# Mutating a nanobody against a DUF3489 domain-containing protein

The target is a DUF3489 domain-containing protein from the Cyanobacteriota/Melainabacteria group.

Target sequence: MSDLEESPAEKKPSAAKPPAEKNPADNKVVKLLDKNPLGMTLPEMAGGVRQMKKIRILRPILGEAIRSGLVMPVSQRAGHTVYRLVKYLGPR

Starting nanobody, numbered sequentially along the chain: QVKLEESGGGLVQAGGSLRLSCAASERTFSAIYTAWFRQAPGAEREFVAVISKSGDITYYADSVKGRFTISRDNAKVTVYLQMNNLKREDTAVYFCAVEEDGLLSIASGDYQYWGQGTQVTVSS

Predicted structure:
Amino acid sequence: MSDLEESPAEKKPSAAKPPAEKNPADNKVVKLLDKNPLGMTLPEMAGGVRQMKKIRILRPILGEAIRSGLVMPVSQRAGHTVYRLVKYLGPR
Amino acid sequence: QVKLEESGGGLVQAGGSLRLSCAASERTFSAIYTAWFRQAPGAEREFVAVISKSGDITYYADSVKGRFTISRDNAKVTVYLQMNNLKREDTAVYFCAVEEDGLLSIASGDYQYWGQGTQVTVSS
Repeated sequence: MSDLEESPAEKKPSAAKPPAEKNPADNKVVKLLDKNPLGMTLPEMAGGVRQMKKIRILRPILGEAIRSGLVMPVSQRAGHTVYRLVKYLGPR
Repeated sequence: QVKLEESGGGLVQAGGSLRLSCAASERTFSAIYTAWFRQAPGAEREFVAVISKSGDITYYADSVKGRFTISRDNAKVTVYLQMNNLKREDTAVYFCAVEEDGLLSIASGDYQYWGQGTQVTVSS
């Protein structure tokens, strides 16, 4: 039995909790920027401009943080937008 | 393919107002993130303002904050830039641009589609 029709190990499914609503603050980009209050570019979040896989993975996550109102652009560095958490931007 | 068409530019006295329009040919792209950039002769293209798909998130360059307002009308597939209290340093060609990634970017290199530009000239 080596095909996709092989039975998985039988496990009694536990009653699933209702899906929790996503907490926007649990976003990975939000957590990175919380540790870096002066801001980061997307390549910096990924560990460098050559980290193309990580940049691709982080891009939609950054987009969600922006759509949630938690992250805003603030400046440019090396041709890339610098993002900060809104909570660090002060009264504006 | 997205086509962007700016309009509303012209000659205006300092202290005056203009409203620029950016009409898009495809509803999907005009509903994402749209920005205005400007370029004075001999200068690099400069970020002015950006608006999110919903219109709820905006960001402005410091040089225009409090004087310019970006807004959108999704039914008309149009983004506007209301420019008040215009100054001579606002003289430039104004471009609208759309970015597909939803990053609210202020870097011109992140924008894939650009209009042809509309001239704004502010006289003293």

All structures here are computer models, and all effects on binding are predicted from them rather than measured.

## Trial 1: Leu103Val

The Leu103Val substitution is predicted to reduce affinity for the target. In the parent, here the starting design, this CDR3 leucine rests against the target's helical residues Arg59 and Leu62, while its backbone hydrogen-bonds to target Tyr83. The valine variant yields no reliable model of the complex. Valine is also hydrophobic, but it is shorter and may not reach the same surface. Leucine stays.

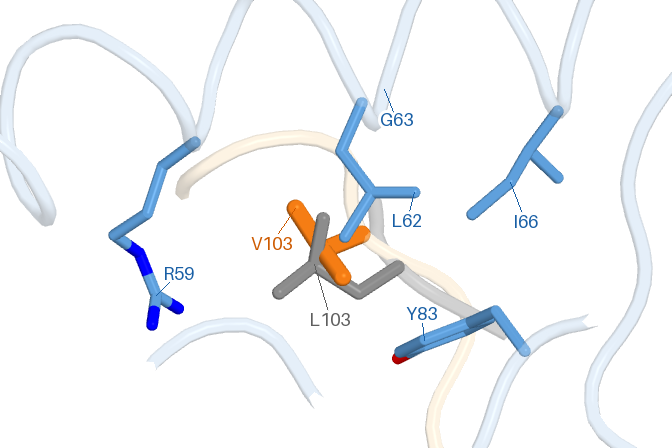
Leu103Val near target Arg59, Leu62 and Tyr83, with the old side chain in gray, the new one in orange and target residues in blue. These views use one predicted model apiece and draw its polar contacts as dashes; the text goes by what most predictions agree on, which may be fewer bonds.

## Trial 2: Tyr33Gly

In the Tyr33Gly variant, predicted recognition of the target is improved over the parent. The CDR1 tyrosine only grazes target Ile66 and Arg67, and glycine makes no lasting contact, but the binder shifts its pose. Its Glu99 gains a salt bridge to target Arg59, and its Asp101 a backbone hydrogen bond to target Arg67.

There are trades elsewhere. Binder Tyr59 exchanges packing with target Met72 for Val74, while binder Ile106 loses contact with target Pro73 and a backbone hydrogen bond to Gln76. Removing the bulky ring plausibly lets CDR3 settle more favorably against the helix. This variant becomes the parent.

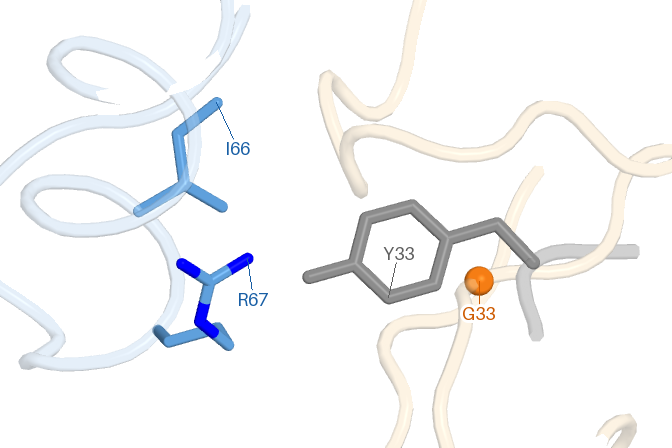
Tyr33Gly beside target Ile66 and Arg67.

## Trial 3: Leu104Met + Gln112Glu

With Leu104Met + Gln112Glu, the binder is expected to hold the target more tightly. Both mutations lie in CDR3. Methionine keeps leucine's hydrophobic contacts with target Ile66 and Pro73. Glutamate turns a marginal contact with target Arg59 into a salt bridge. Charge pairing is an attractive explanation, but neither mutation is tested alone, so the credit cannot be assigned. Both are carried forward.

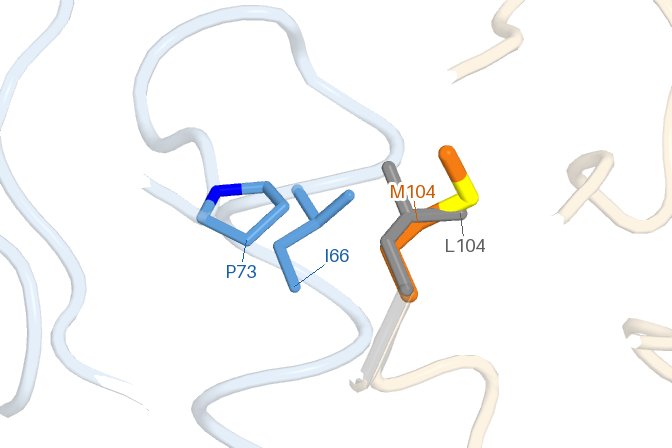
Leu104Met, one mutation of the pair, with target Ile66 and Pro73.

## Trial 4: Leu103Ala

The Leu103Ala substitution sharply reduces predicted affinity. Alanine keeps the contact with target Arg59 and the backbone bond to Tyr83, but no longer reaches Leu62. Along the loop, binder Ser105 loses its hydrogen bond to target Thr81, and binder Ile106 loses contact with target Ser75, which binder Tyr59 now meets. Leucine seems both to cover a hydrophobic patch and to steady its neighbors, and it is retained.

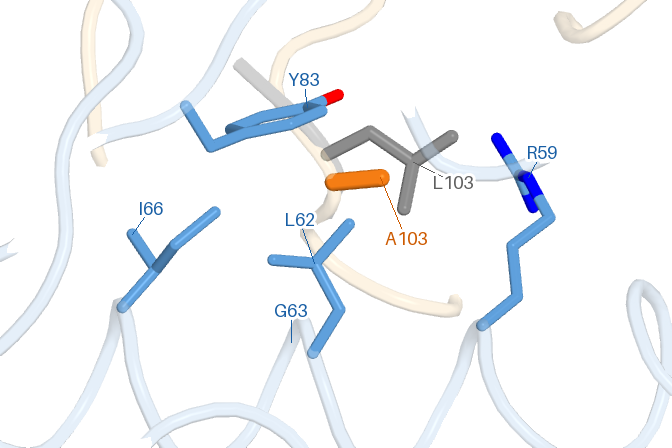
Leu103Ala among target Arg59, Leu62, Ile66 and Tyr83.

## Trial 5: Asp101Gly

For Asp101Gly, computed recognition is far poorer than for the parent. This CDR3 aspartate lies against target Arg59 and Pro60, forms a salt bridge with Arg59 and makes a backbone hydrogen bond to Arg67. The glycine variant cannot be placed on the target with confidence. Loss of the charge, perhaps compounded by a more flexible loop, is a likely cause. The parent stands.

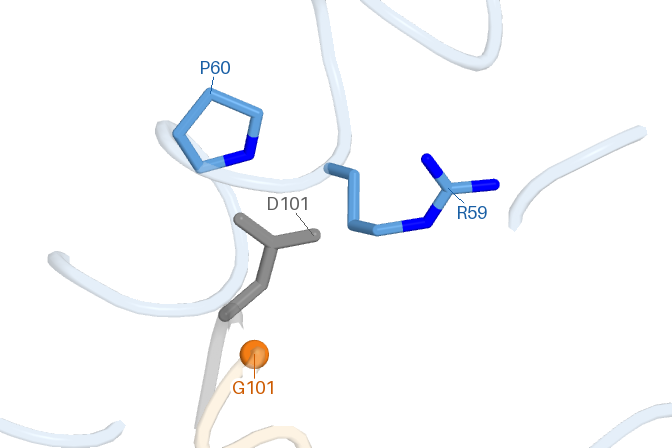
Asp101Gly next to target Arg59 and Pro60.

## Trial 6: Ser105Tyr + Ile106Ala

The Ser105Tyr + Ile106Ala binder is predicted to bind much more loosely. In the parent, these CDR3 residues engage the target's strands: Ser105 hydrogen-bonds to Thr81, while Ile106 lies across Ser75, Gln76 and Thr81 and bonds to Thr81 through its backbone. No dependable pose emerges for the variant. Tyrosine may crowd the site, alanine may leave too little packing surface, or both. Neither is kept.

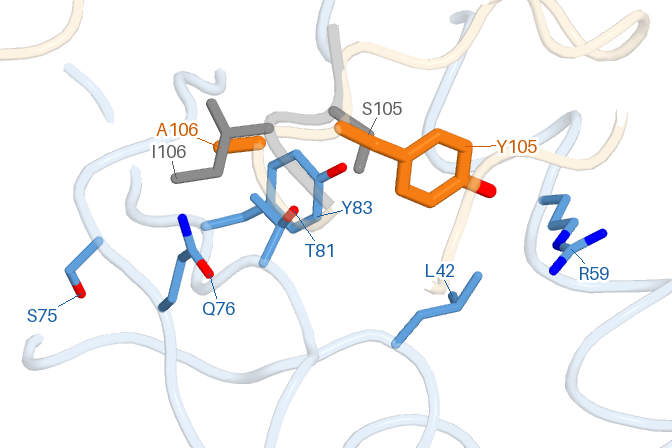
Ser105Tyr + Ile106Ala with target Ser75, Gln76, Thr81 and Tyr83.

## Trial 7: Asp110Ser

The Asp110Ser substitution lowers the computed affinity. Asp110, in CDR3, makes a backbone hydrogen bond to target Arg59, whereas serine only brushes that residue. Serine could form the same backbone bond in principle, so the acidic side chain probably helps hold this stretch near the positive arginine. Aspartate remains.

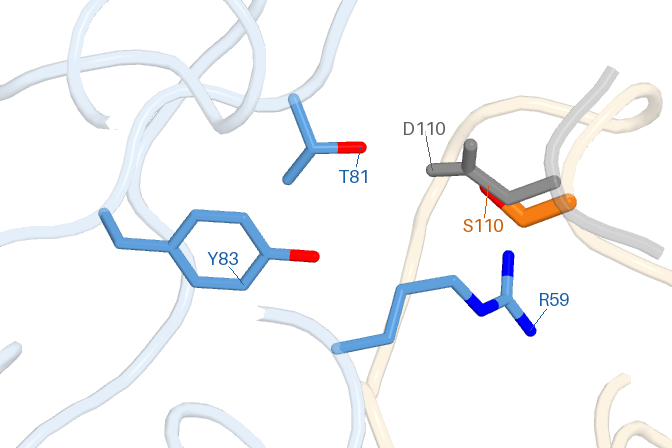
Asp110Ser near target Arg59, Thr81 and Tyr83.

## Trial 8: Asp101Met

In the Asp101Met variant, modelled recognition falls far below the parent's. Methionine still touches target Pro60 but gives up the packing and salt bridge with Arg59 and the backbone bond to Arg67. Binder Glu99 also loses its salt bridge to Arg59. Hydrophobic bulk apparently cannot replace a carboxylate within this cluster of charges, and the mutation is dropped.

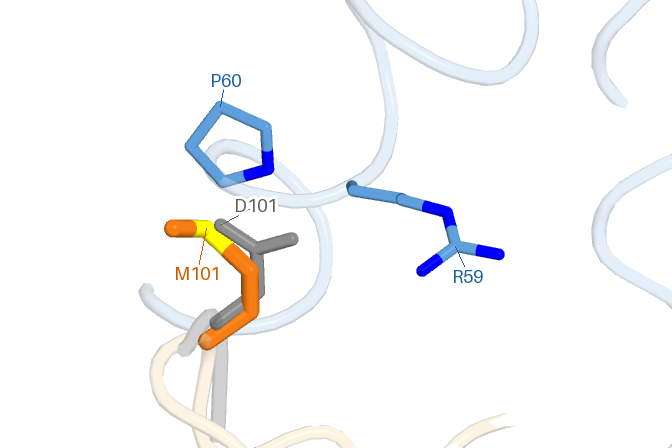
Asp101Met beside target Arg59 and Pro60.

## Trial 9: Asp101Trp + Leu103Met

With Asp101Trp + Leu103Met, the binder is expected to hold the target more loosely. Methionine reproduces leucine's contacts with target Arg59, Leu62 and Tyr83. Tryptophan covers target Arg59 and Pro60, but the salt bridge and the backbone bond to Arg67 disappear, as does binder Glu99's salt bridge.

The predicted loss is milder than for Asp101Met, perhaps because the broad ring preserves packing against the arginine, although the pairing leaves each mutation's share unknown. The parent is unchanged.

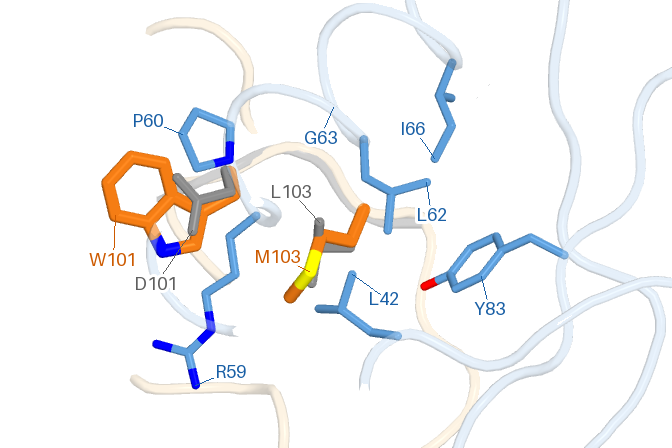
Asp101Trp + Leu103Met with target Arg59, Pro60, Leu62 and Tyr83.

## Trial 10: Ile57Leu + Tyr59Asn

The Ile57Leu + Tyr59Asn substitutions enhance predicted affinity. Both sit in CDR2. Leucine, like isoleucine before it, only skims target Ile66, and asparagine makes just a faint contact with target Pro73, where tyrosine had packed. These contacts do not explain the gain, and the two effects cannot be separated. The double mutant becomes the parent.

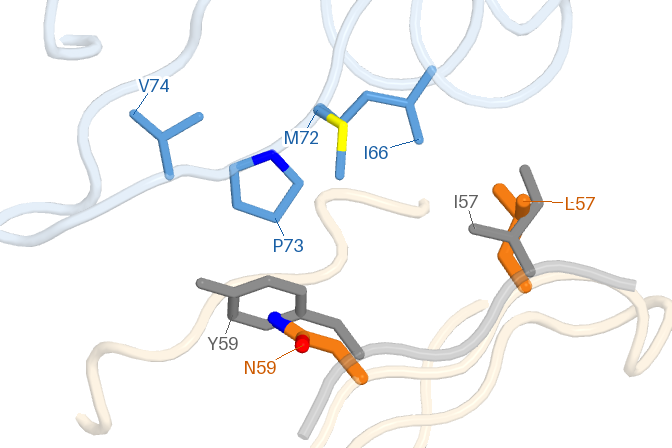
Ile57Leu + Tyr59Asn near target Ile66, Met72, Pro73 and Val74.

## Trial 11: Asp101Arg + Leu103Thr

In the Asp101Arg + Leu103Thr variant, predicted recognition is much poorer than in the parent. No trustworthy pose is found. Arginine puts a positive charge where aspartate paired with target Arg59, and threonine puts a short, polar side chain where leucine met target Leu62. Either could be damaging, and neither is adopted.

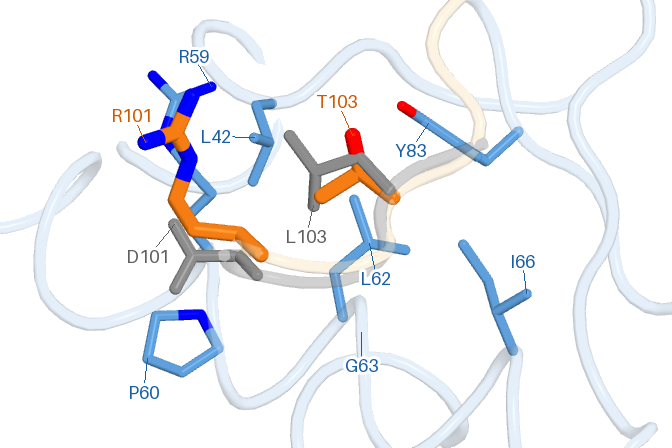
Asp101Arg + Leu103Thr with target Arg59, Pro60, Leu62 and Tyr83.

## Trial 12: Gly33Tyr + Leu103Thr

The Gly33Tyr + Leu103Thr binder is computed to bind more loosely. Threonine keeps leucine's partners, the restored tyrosine grazes target Ile66 and Arg67, and the pose moves. Binder Asn59 gains packing with target Met72 and a hydrogen bond to the backbone of Pro73, which binder Ile106 now also touches.

Against that, binder Glu99 loses its salt bridge to target Arg59, and binder Asp101 loses its contact with target Pro60 and its bond to Arg67. This partly reverses the changes of trial 2, suggesting that the ring favors a less productive seating. The parent is retained.

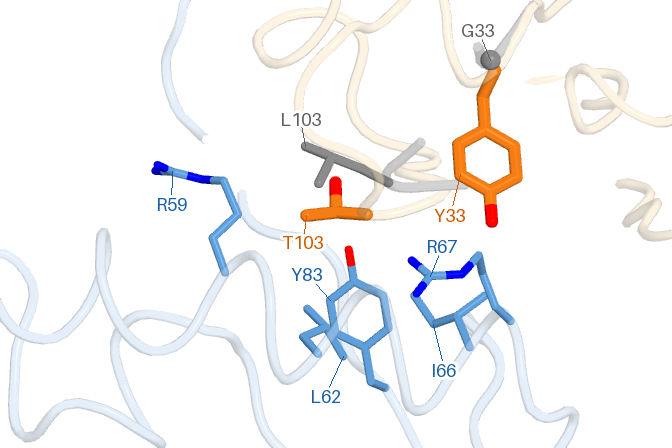
Gly33Tyr + Leu103Thr with target Arg59, Leu62, Ile66, Arg67 and Tyr83, the old binder superimposed on the new pose.

## Trial 13: Leu103Thr

Alone, the Leu103Thr substitution greatly reduces predicted affinity. Threonine still meets target Arg59 and Leu62 and keeps the backbone bond to Tyr83, but binder Asp101 loses its backbone bond to target Arg67. The contacts hardly account for so large a drop. As with valine and alanine, a shorter side chain may fill the site less well, here with the added cost of a hydroxyl near a hydrophobic surface. Leucine stays.

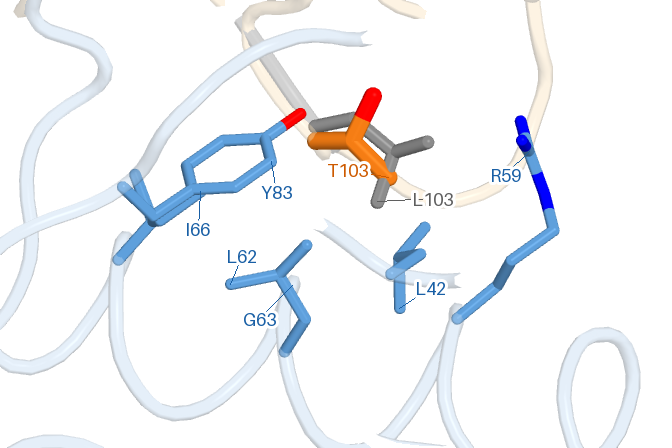
Leu103Thr among target Arg59, Leu62, Ile66 and Tyr83.

## Trial 14: Gly33Tyr

In the single Gly33Tyr variant, computed recognition is far poorer than in the parent. Glycine has no stable target contact to lose, yet restoring tyrosine leaves the pose uncertain, which supports the idea that this position needs to leave room. Gly33Tyr and Leu103Thr each fare worse alone than together, so their effects do not simply add. Glycine is kept.

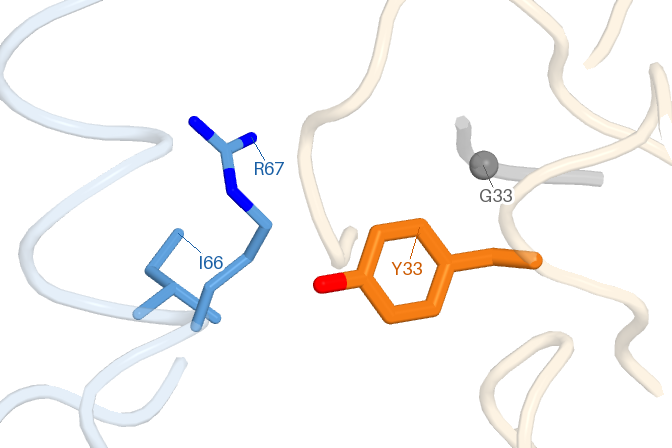
Gly33Tyr beside target Ile66 and Arg67.

## Trial 15: Asp101Arg

With Asp101Arg alone, the binder is predicted to hold the target far more loosely. No convincing complex is obtained. Reversing the charge removes a salt bridge partner for target Arg59 and probably adds repulsion. This mutation is therefore sufficient for a loss like that of trial 11, and it is discarded.

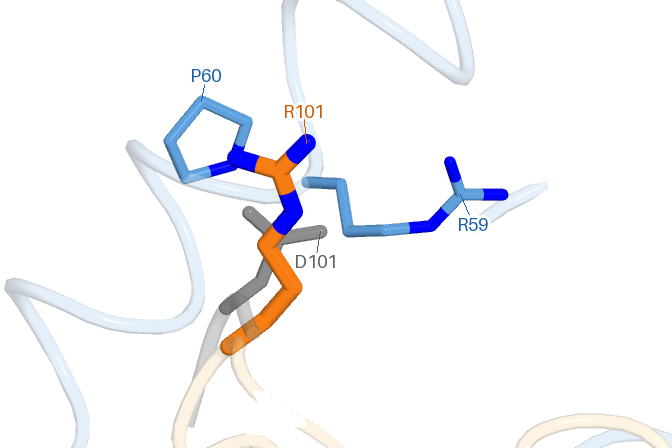
Asp101Arg next to target Arg59 and Pro60.

## Trial 16: Gly33Tyr + Asp101Arg

The Gly33Tyr + Asp101Arg substitutions severely reduce modelled affinity. Tyrosine again brushes target Ile66 and Arg67, while the new arginine finds no lasting partner. Binder Glu99 and Asp110 lose the salt bridges they make to target Arg59 in the parent, and Asp110 loses its backbone bond as well. Binder Asn59 and Ile106 gain contacts with target Pro73, but these apparently cannot offset the disrupted acidic cluster. The parent stands.

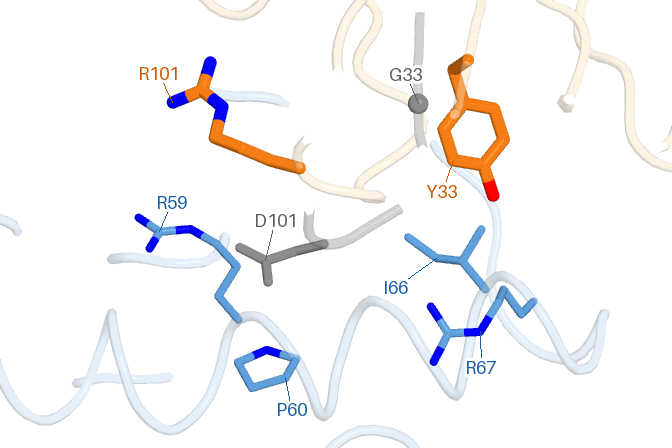
Gly33Tyr + Asp101Arg with target Arg59, Pro60, Ile66 and Arg67.

## Trial 17: Met104Phe

In the Met104Phe variant, predicted recognition is much poorer than in the parent. Methionine touches both target Ile66, on a helix, and Pro73, on a strand, whereas phenylalanine keeps only Pro73. Leucine also reached both, so the site seems to suit an aliphatic chain better than a rigid, flat ring. Methionine remains.

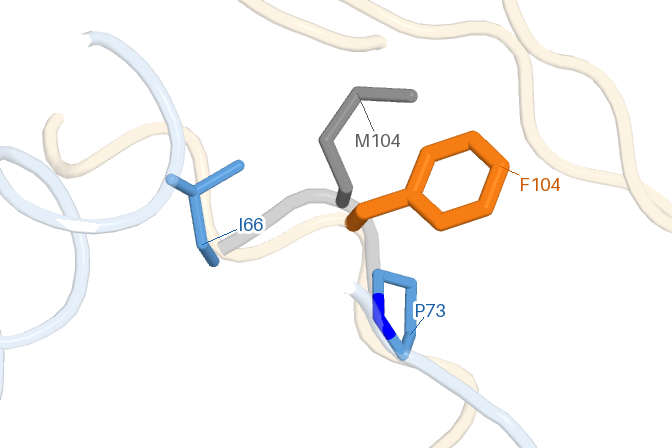
Met104Phe with target Ile66 and Pro73.

## What the target wants from a binder

The best design is that of trial 10, carrying Tyr33Gly + Ile57Leu + Tyr59Asn + Leu104Met + Gln112Glu. It is predicted to bind far better than the starting nanobody, and its interface is modelled with confidence.

Final sequence: QVKLEESGGGLVQAGGSLRLSCAASERTFSAIGTAWFRQAPGAEREFVAVISKSGDLTNYADSVKGRFTISRDNAKVTVYLQMNNLKREDTAVYFCAVEEDGLMSIASGDYEYWGQGTQVTVSS

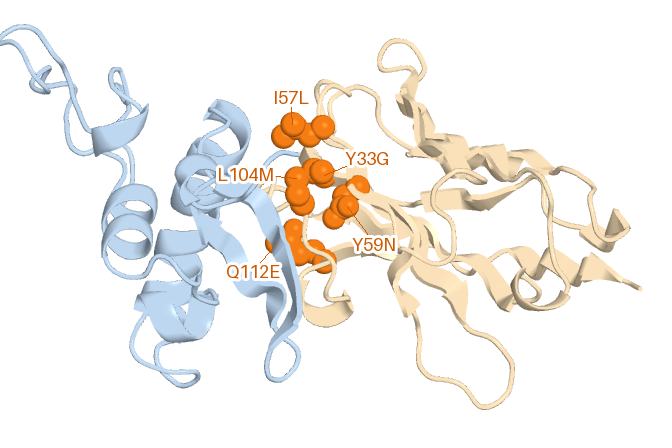
The final complex, with the target in pale blue, the binder in pale orange and side chains that differ from the start as orange spheres.

The predictions favor an interface carried by CDR3, with acidic side chains gathered around target Arg59. Binder Glu99, Asp101, Asp110 and Glu112 all form salt bridges to it, and every tested replacement of Asp101 or Asp110 is unfavorable.

Beside these charges, the models prefer aliphatic side chains of sufficient reach: leucine at binder position 103 against target Arg59 and Leu62, and methionine or leucine at 104 against target Ile66 and Pro73. Binder Ser105, Ile106 and Ala107 hydrogen-bond to target Thr81, the latter two through their backbones, and Ile106 adds packing along the strands. Outside CDR3, glycine is favored over tyrosine at 33, and Leu57 with Asn59 is favored for reasons the contacts do not reveal.

The predictions argue against neutralizing or reversing the charge at binder position 101, shortening the side chain at 103, placing an aromatic ring at 33 or 104, and combining a bulky residue at 105 with a small one at 106.